The target was a GIY-YIG domain-containing protein from Listeriaceae.

Target sequence: MASEKETRKEMINAYKQMKHRAGVYRFINKETGTYVMAASMDLKGIQNKYEFAKKMNMPGALPRLIEDEVAKYGMDAIVLEELELVDMKDEMNNQDIKEELDVLLELWHEKLSD

Starting nanobody binder, numbered sequentially along the chain: QVQLQESGGGLVQAGGSLRLSCAASGSLYTIISMGWYRQAPGKQRELVAAIFRGGRIKYANSVKGRFTISRDNAANTVYLQMNSLKPEDTAVYYCNVVLEDDAGIWFSYWGQGTQVTVSS

Folding the sequences together gives this model.
């Protein structure tokens, strides 16, 4: 049987993942490959911004380069990609998370340059 | 905000040479990388060569020894010298520039593309 300590630790980690969806993402025009990539401490907020912009047809809520792409190709050309989440540890503070996000940005730039 | 001006494509016989140029202008911030990709009909866009900040250079295996990428930092211009061209090098060549702004947001820009056609 799974130990009570092991089950409780899994629940705490799941809660942290839900509360701290930090990671790297990009908005990409699937027609051209033009993108804006950034890190966020709150990917849920990024997803909400994307869904709002799409539902309300308000591309101005998105970065200017992406807004310009929408003007040429339409909103349906723009996809939000959540590239990678930070692997959250109990001891991480916000500075630790930001440092991990900086590393992820560099790694994904290299990966996307293949 | 950022414009890329590509030039230097055209028609050339196999064994010949071409030199591509891509000048970046506008709000350039910090340049992370500049490079060249190509896309042949029915194929996916693929890396040809890139220069990263810090000076590291990457080439596709298929072009090593024949193509040379270089950069003029003062002019924010990247070049691709293509020697010993083969018919399989025929493609649209795209300049790509990646920038980082002062808020830490990364922007990937693509040129319009320039046709390179190598006849046998």
């Amino acid at each position: 049987m799974a130990s009570e300590k092991e089950t409780r630790k899994e629940m705490i980690n799941a809660y942290k993942q839900m509360k701290h969806r930090a990671g790297v993402y990009r908005f990409i025009n699937k027609e051209t490959g033009t993108y804006v990539m950034a890190a966020s401490m709150d990917l849920k907020g990024i997803q909400n911004k994307y869904e709002f912009a799409k539902k309300m047809n308000m591309p101005g809520a998105l970065p200017r380069l992406i807004e310009d792409e929408v003007a040429k190709y339409g909103m349906d050309a723009i996809v939000l990609e959540e590239l990678e989440l930070v692997d959250m540890k109990d001891e991480m503070n916000n500075q630790d998370i930001k440092e991990e996000l900086d590393v992820l940005l560099e790694l994904w730039h290299e990966k996307l340059s293949d | 905000q950022v414009q890329l001006q590509e030039s230097g494509g055209g028609l050339v016989q196999a064994g010949g040479s071409l030199r591509l140029s891509c000048a970046a202008s506008g709000s350039l911030y910090t340049i992370i990388s500049m490079g060249w990709y190509r896309q042949a009909p029915g194929k996916q866009r693929e890396l040809v060569a890139a220069i990263f900040r810090g000076g590291r250079i990457k080439y596709a295996n298929s072009v090593k020894g024949r193509f040379t990428i270089s950069r003029d930092n003062a002019a924010n211009t990247v070049y691709l010298q293509m020697n010993s061209l083969k018919p399989e090098d025929t493609a649209v060549y795209y300049c790509n520039v990646v920038l980082e702004d002062d808020a830490g947001i990364w922007f990937s820009y693509w040129g319009q593309g320039t046709q390179v056609t190598v006849s046998s």

All structures and binding outcomes were computational predictions, and none was measured experimentally.

## Design 1: S33K+R53G+Y109K

Versus the starting binder, the first incumbent, S33K+R53G+Y109K was predicted to bind far worse. Binder Ser33 had hydrogen-bonded to target His109, whereas Lys33 formed a salt bridge with target Asp102 in a different pose. Gly53 lost the salt bridge to target Glu106, and Lys109 lost the packing against target Leu65. One new charge pair apparently could not offset these combined losses.

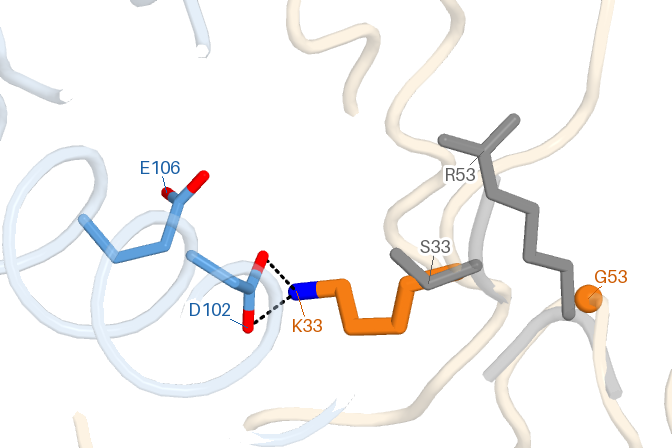
S33K and R53G near target Asp102 and Glu106, with the old binder laid onto the new pose, old side chains gray, new ones orange and target residues blue. Throughout, dashed lines are the polar contacts of just the one model drawn; the discussion ignores those that don't recur across predictions.

## Design 2: F52S+R56N+V98S

With F52S+R56N+V98S on the binder, predicted affinity fell sharply relative to the incumbent. Binder Phe52 and Val98 had both rested against target His109, while binder Arg56 paired with target Glu110. The variant could not be placed reliably, plausibly because the smaller polar residues removed both nonpolar cover and charge attraction along this target helix.

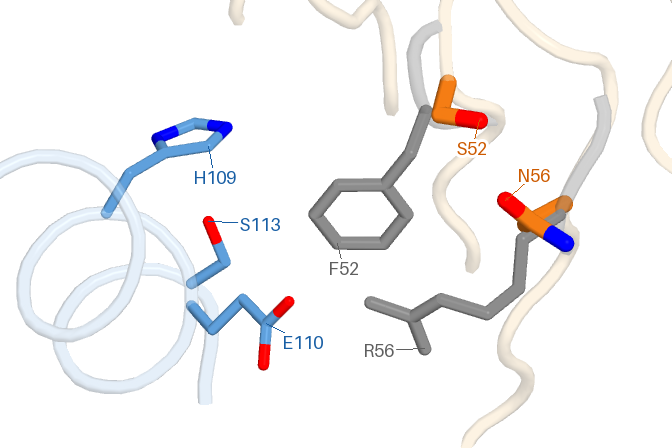
F52S and R56N laid onto the earlier pose, near target His109, Glu110 and Ser113.

## Design 3: S108I

When the binder underwent S108I, its complex was expected to form much less readily. Ser108, in the binder's CDR3 loop, had lain against Tyr35 of a target strand and shared a backbone hydrogen bond with it. No dependable pose emerged with isoleucine, suggesting that its branched bulk obstructed the close approach of the backbones.

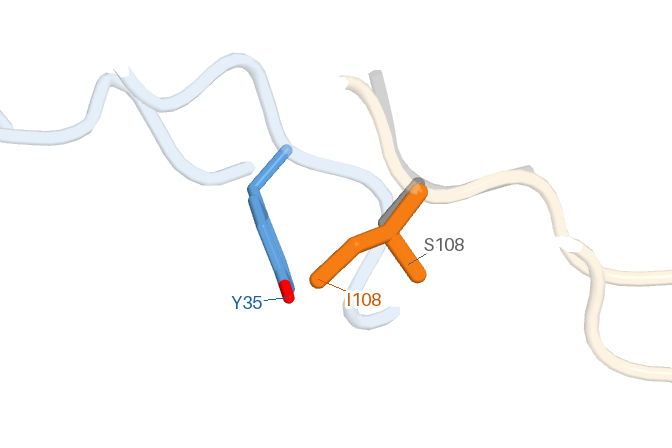
S108I laid onto the earlier pose, beside target Tyr35.

## Design 4: S108L

The computed outcome of S108L for target engagement was a loss. Leu108 kept both interactions with target Tyr35, but the binder's Arg45 and Trp110 lost their hydrogen bonds to the target backbone at Thr32 and Gly33. Binder Ile105 also left target Ala38. The larger side chain seemed to fit only at the expense of other contacts.

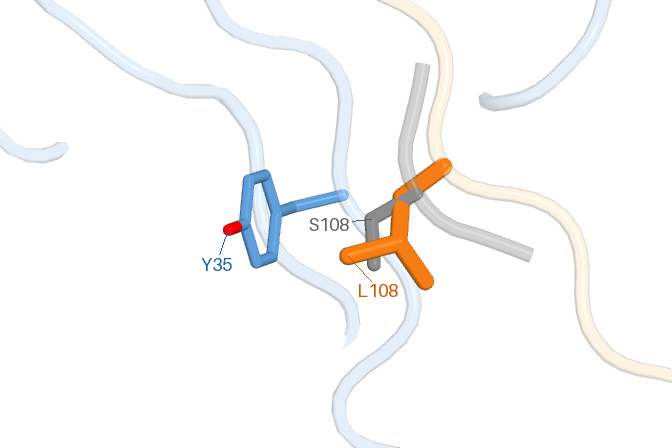
S108L beside target Tyr35.

## Design 5: I32T+F52M+K58R

I32T+F52M+K58R was predicted to leave the binder about as able to bind, and was not kept. Thr32 stayed against target His109 and added a hydrogen bond to it. Met52 covered target His109 and Ser113 as phenylalanine had, and Arg58 preserved the salt bridge to target Asp114. Each replacement did much the same job as its predecessor.

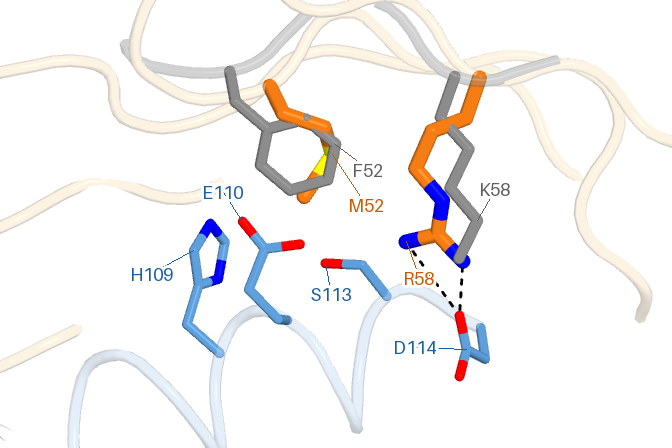
F52M and K58R near target His109, Glu110, Ser113 and Asp114.

## Design 6: W106Y

The W106Y variant's affinity was estimated to be higher than the incumbent's, and it became the new incumbent. Like tryptophan, binder Tyr106 made a backbone hydrogen bond with target Met37 and nestled against target Met37, Leu105 and His109. It also hydrogen-bonded to target Glu106, where tryptophan had only packed. A ring with a polar tip may suit this partly nonpolar, partly acidic site, although that bond did not appear consistently in later models.

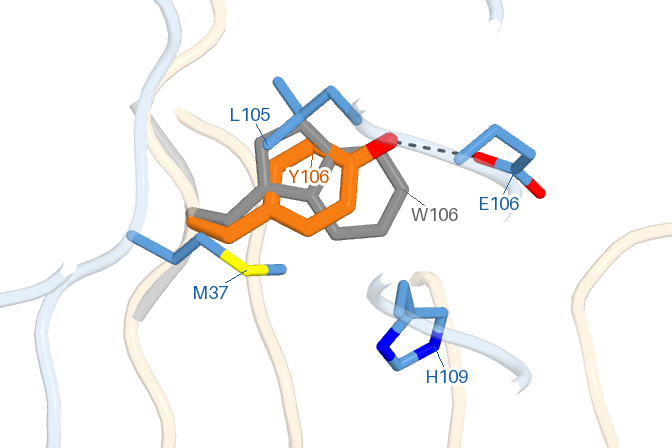
W106Y among target Met37, Leu105, Glu106 and His109.

## Design 7: S108I+Y109M

Versus the incumbent, S108I+Y109M was modelled as binding far worse. Binder Ser108 and Tyr109 had contacted target Tyr35 and Leu65, respectively, and the variant had no trustworthy placement. S108I had been similarly damaging alone, so this result said little about methionine.

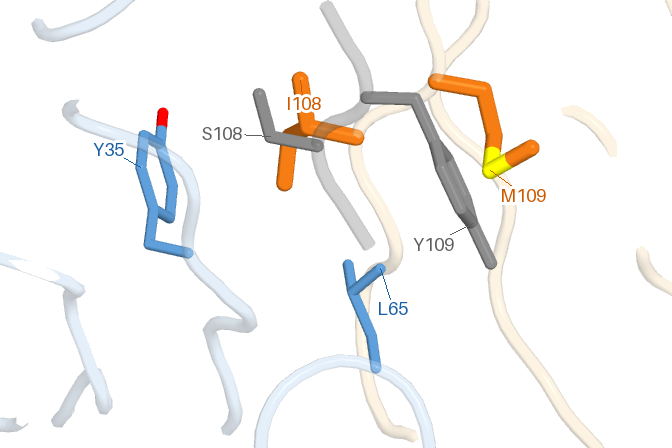
S108I and Y109M near target Tyr35 and Leu65.

## Design 8: L99D+D102P+F107Y

With L99D+D102P+F107Y, predicted affinity increased, and all three substitutions were carried forward. Binder Tyr107 lay against target Val36 and Leu65 just as phenylalanine had. Binder positions 99 and 102 made no persistent target contact before or after. Proline might have stiffened CDR3, but the contacts did not explain the gain.

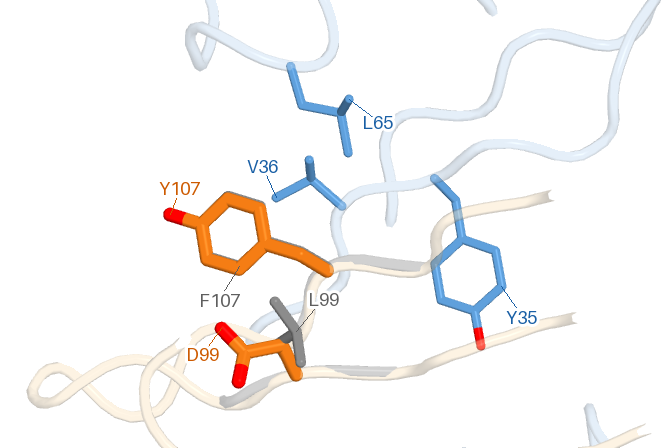
F107Y and L99D, shown with target Tyr35, Val36 and Leu65.

## Design 9: V98R

After V98R, the complex was expected to form much less readily. Binder Val98 had offered a compact nonpolar surface to target His109. With arginine, no reliable pose was found, probably because this site could not accommodate a long, charged side chain.

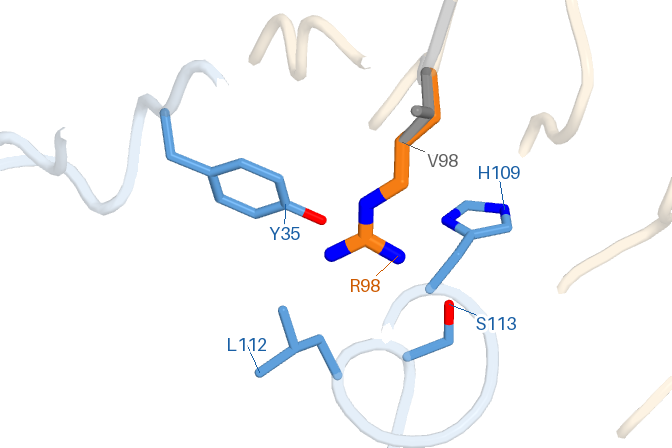
V98R laid onto the earlier pose, near target Tyr35, His109, Leu112 and Ser113.

## Design 10: I105V+Y106D+S108T

The predicted outcome of I105V+Y106D+S108T was a large loss of engagement. The original binder residues had lined the target strand at Ala38, Met37 and Tyr35, and the variant's position was uncertain. Aspartate replaced a ring with a negative charge near target Glu106, while threonine introduced branching like isoleucine's. Either could have hurt, but their effects were not separated.

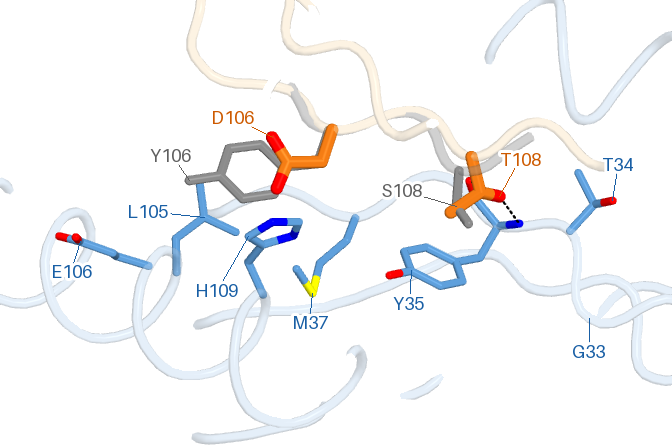
Y106D and S108T with target Gly33, Thr34, Tyr35, Met37, Leu105, Glu106 and His109.

## Design 11: R56Q

R56Q was predicted to leave the binder about as able to bind, so the incumbent stayed. Binder Arg56 had formed a salt bridge with target Glu110, which glutamine only grazed. Packing between binder Tyr37 and target Ser113 also lapsed. The salt bridge appeared dispensable, perhaps because water competes well for such charges.

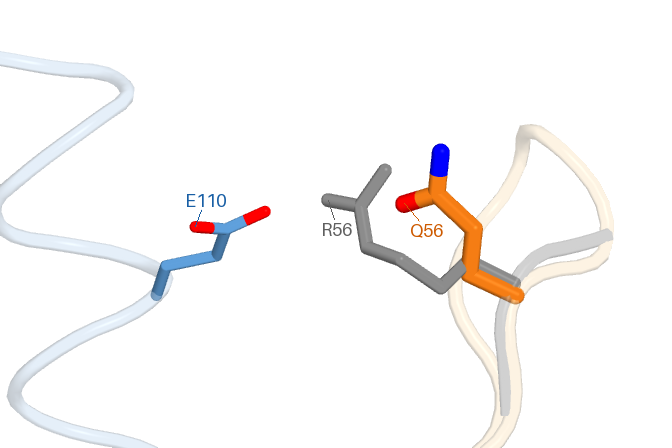
R56Q beside target Glu110.

## Design 12: Y106V

The Y106V variant's affinity was estimated to be far below the incumbent's. Binder Val106 retained the backbone bond and packing with target Met37 but no longer reached target Leu105 or His109. Binder Ser33 and Phe52 also lost their hold on that histidine, and binder Glu100 came near the like-charged target Glu106. A large ring seemed necessary to span the target's strand and helix.

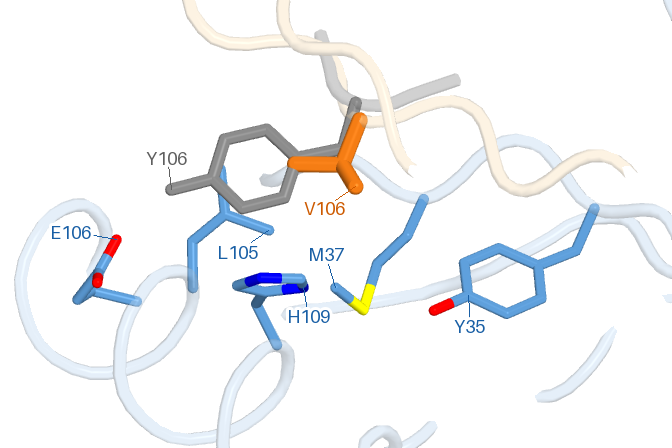
Y106V among target Tyr35, Met37, Leu105, Glu106 and His109.

## Design 13: G104S+Y106W

Versus the incumbent, G104S+Y106W was predicted to bind worse. Binder Ser104, like glycine, only brushed the target. Trp106 resumed its original contacts, while binder Phe52 came away from target Glu110. The result agreed with the earlier preference for tyrosine, though serine may have contributed.

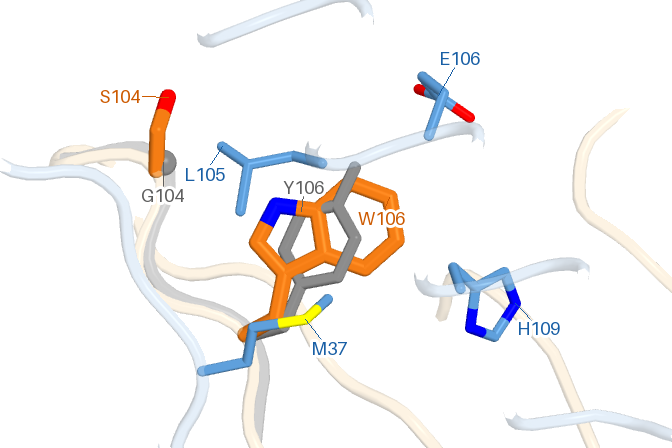
Y106W and G104S near target Met37, Leu105, Glu106 and His109.

## Design 14: I32V+E100R

With I32V+E100R, computed affinity rose, and both substitutions joined the incumbent. Binder Val32 kept isoleucine's contact with target His109, and binder position 100 had no lasting target contact in either form. Binder Tyr37 stopped packing against target Ser113. The contacts offered no clear explanation, though reversing a negative charge might have helped near the acidic target helix.

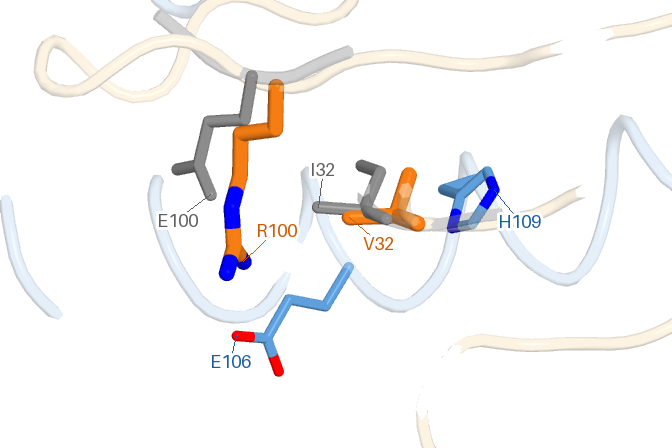
I32V and E100R, shown with target Glu106 and His109.

## Design 15: V98G+G104L+S108Y

When the binder underwent V98G+G104L+S108Y, its complex was expected to form far less readily. The pose shifted: Gly98 lost target His109, and Tyr108 contacted that histidine instead of pairing with target Tyr35. Leu104 gained a backbone bond to target Ala39 and packing against target Ala39, Leu101 and Leu105. However, binder Tyr37 and Arg45 lost their bonds to the target backbone, and binder Tyr107 left target Val36. The new contacts apparently did not repay the disruption.

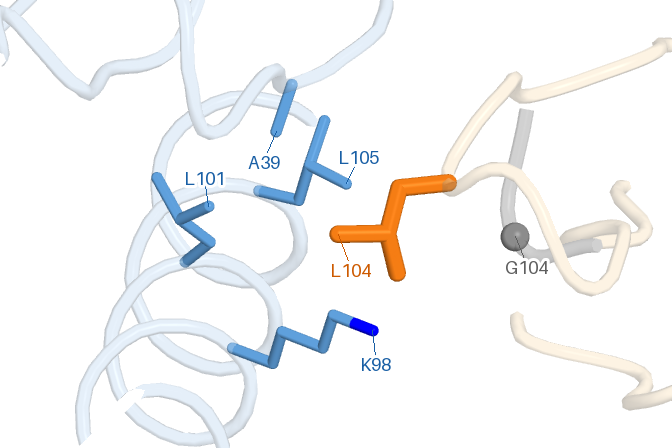
G104L near target Ala39, Lys98, Leu101 and Leu105.

## Design 16: F52L+R56Y

The modelled outcome of F52L+R56Y for engagement was a loss. Binder Phe52 had covered target His109, Glu110 and Ser113, but leucine only skimmed the serine. Tyr56 lost the bridge to target Glu110, and binder Ser33 lost its bond to target His109, although binder Arg53 regained its bridge to target Glu106. Since R56Q had been tolerated, reduced packing at position 52 seemed the likelier cause.

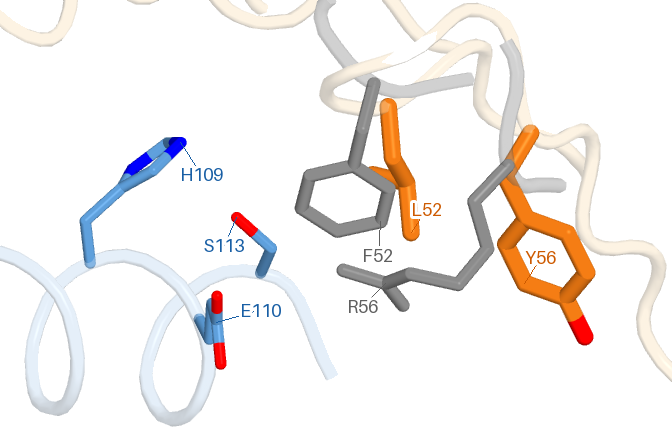
F52L and R56Y near target His109, Glu110 and Ser113.

## Design 17: Y107F

The Y107F variant's affinity was estimated to be close to the incumbent's, and tyrosine was retained. Either ring sat against target Val36 and Leu65, so the hydroxyl appeared to add little. This suggested that the gain in design 8 owed more to L99D, D102P or both.

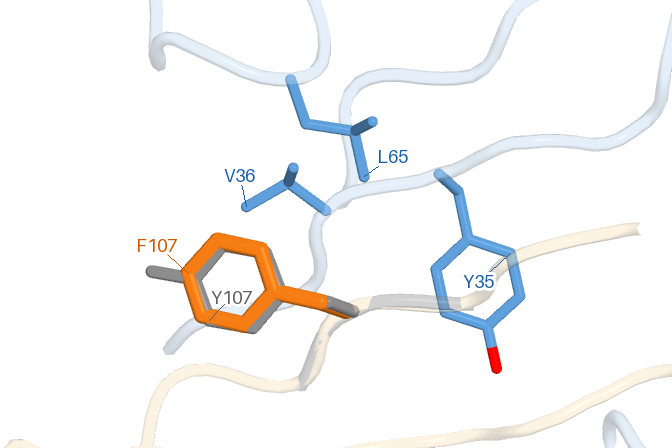
Y107F near target Tyr35, Val36 and Leu65.

## The resulting binder

Design 14 was the overall best. It carried I32V+L99D+E100R+D102P+W106Y+F107Y and was predicted to bind far better than the starting nanobody, with a confidently modelled interface.

Final sequence: QVQLQESGGGLVQAGGSLRLSCAASGSLYTIVSMGWYRQAPGKQRELVAAIFRGGRIKYANSVKGRFTISRDNAANTVYLQMNSLKPEDTAVYYCNVVDRDPAGIYYSYWGQGTQVTVSS

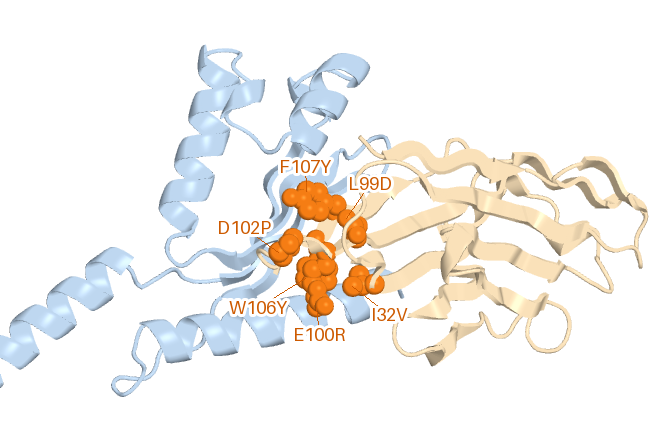
The whole final complex, with the target pale blue, the binder pale orange and side chains that differ from the start as orange spheres.

## What the target favored

The predictions favored a CDR3 lying along the target strand, with binder positions 106 and 108 bonded to the backbone of target Met37 and Tyr35. Tyrosine did best at 106, where it also reached the helix, and small serine did best at 108. Binder position 107 accepted phenylalanine or tyrosine against target Val36 and Leu65. The binder's framework residues Tyr37, Arg45 and Trp110 added hydrogen bonds to the target backbone.

Around target His109, the favored binders had compact side chains at 32 and 98, serine at 33 and phenylalanine at 52, where methionine was tolerated in combination. A positive residue at binder position 58 paired with target Asp114, though its necessity went untested, while the charge at 56 was optional. Binder Asp99, Arg100 and Pro102 accompanied predicted gains without steady contacts.

The predictions argued against enlarging binder position 108, removing the ring at 106, putting arginine at 98, or stripping away the packing around target His109.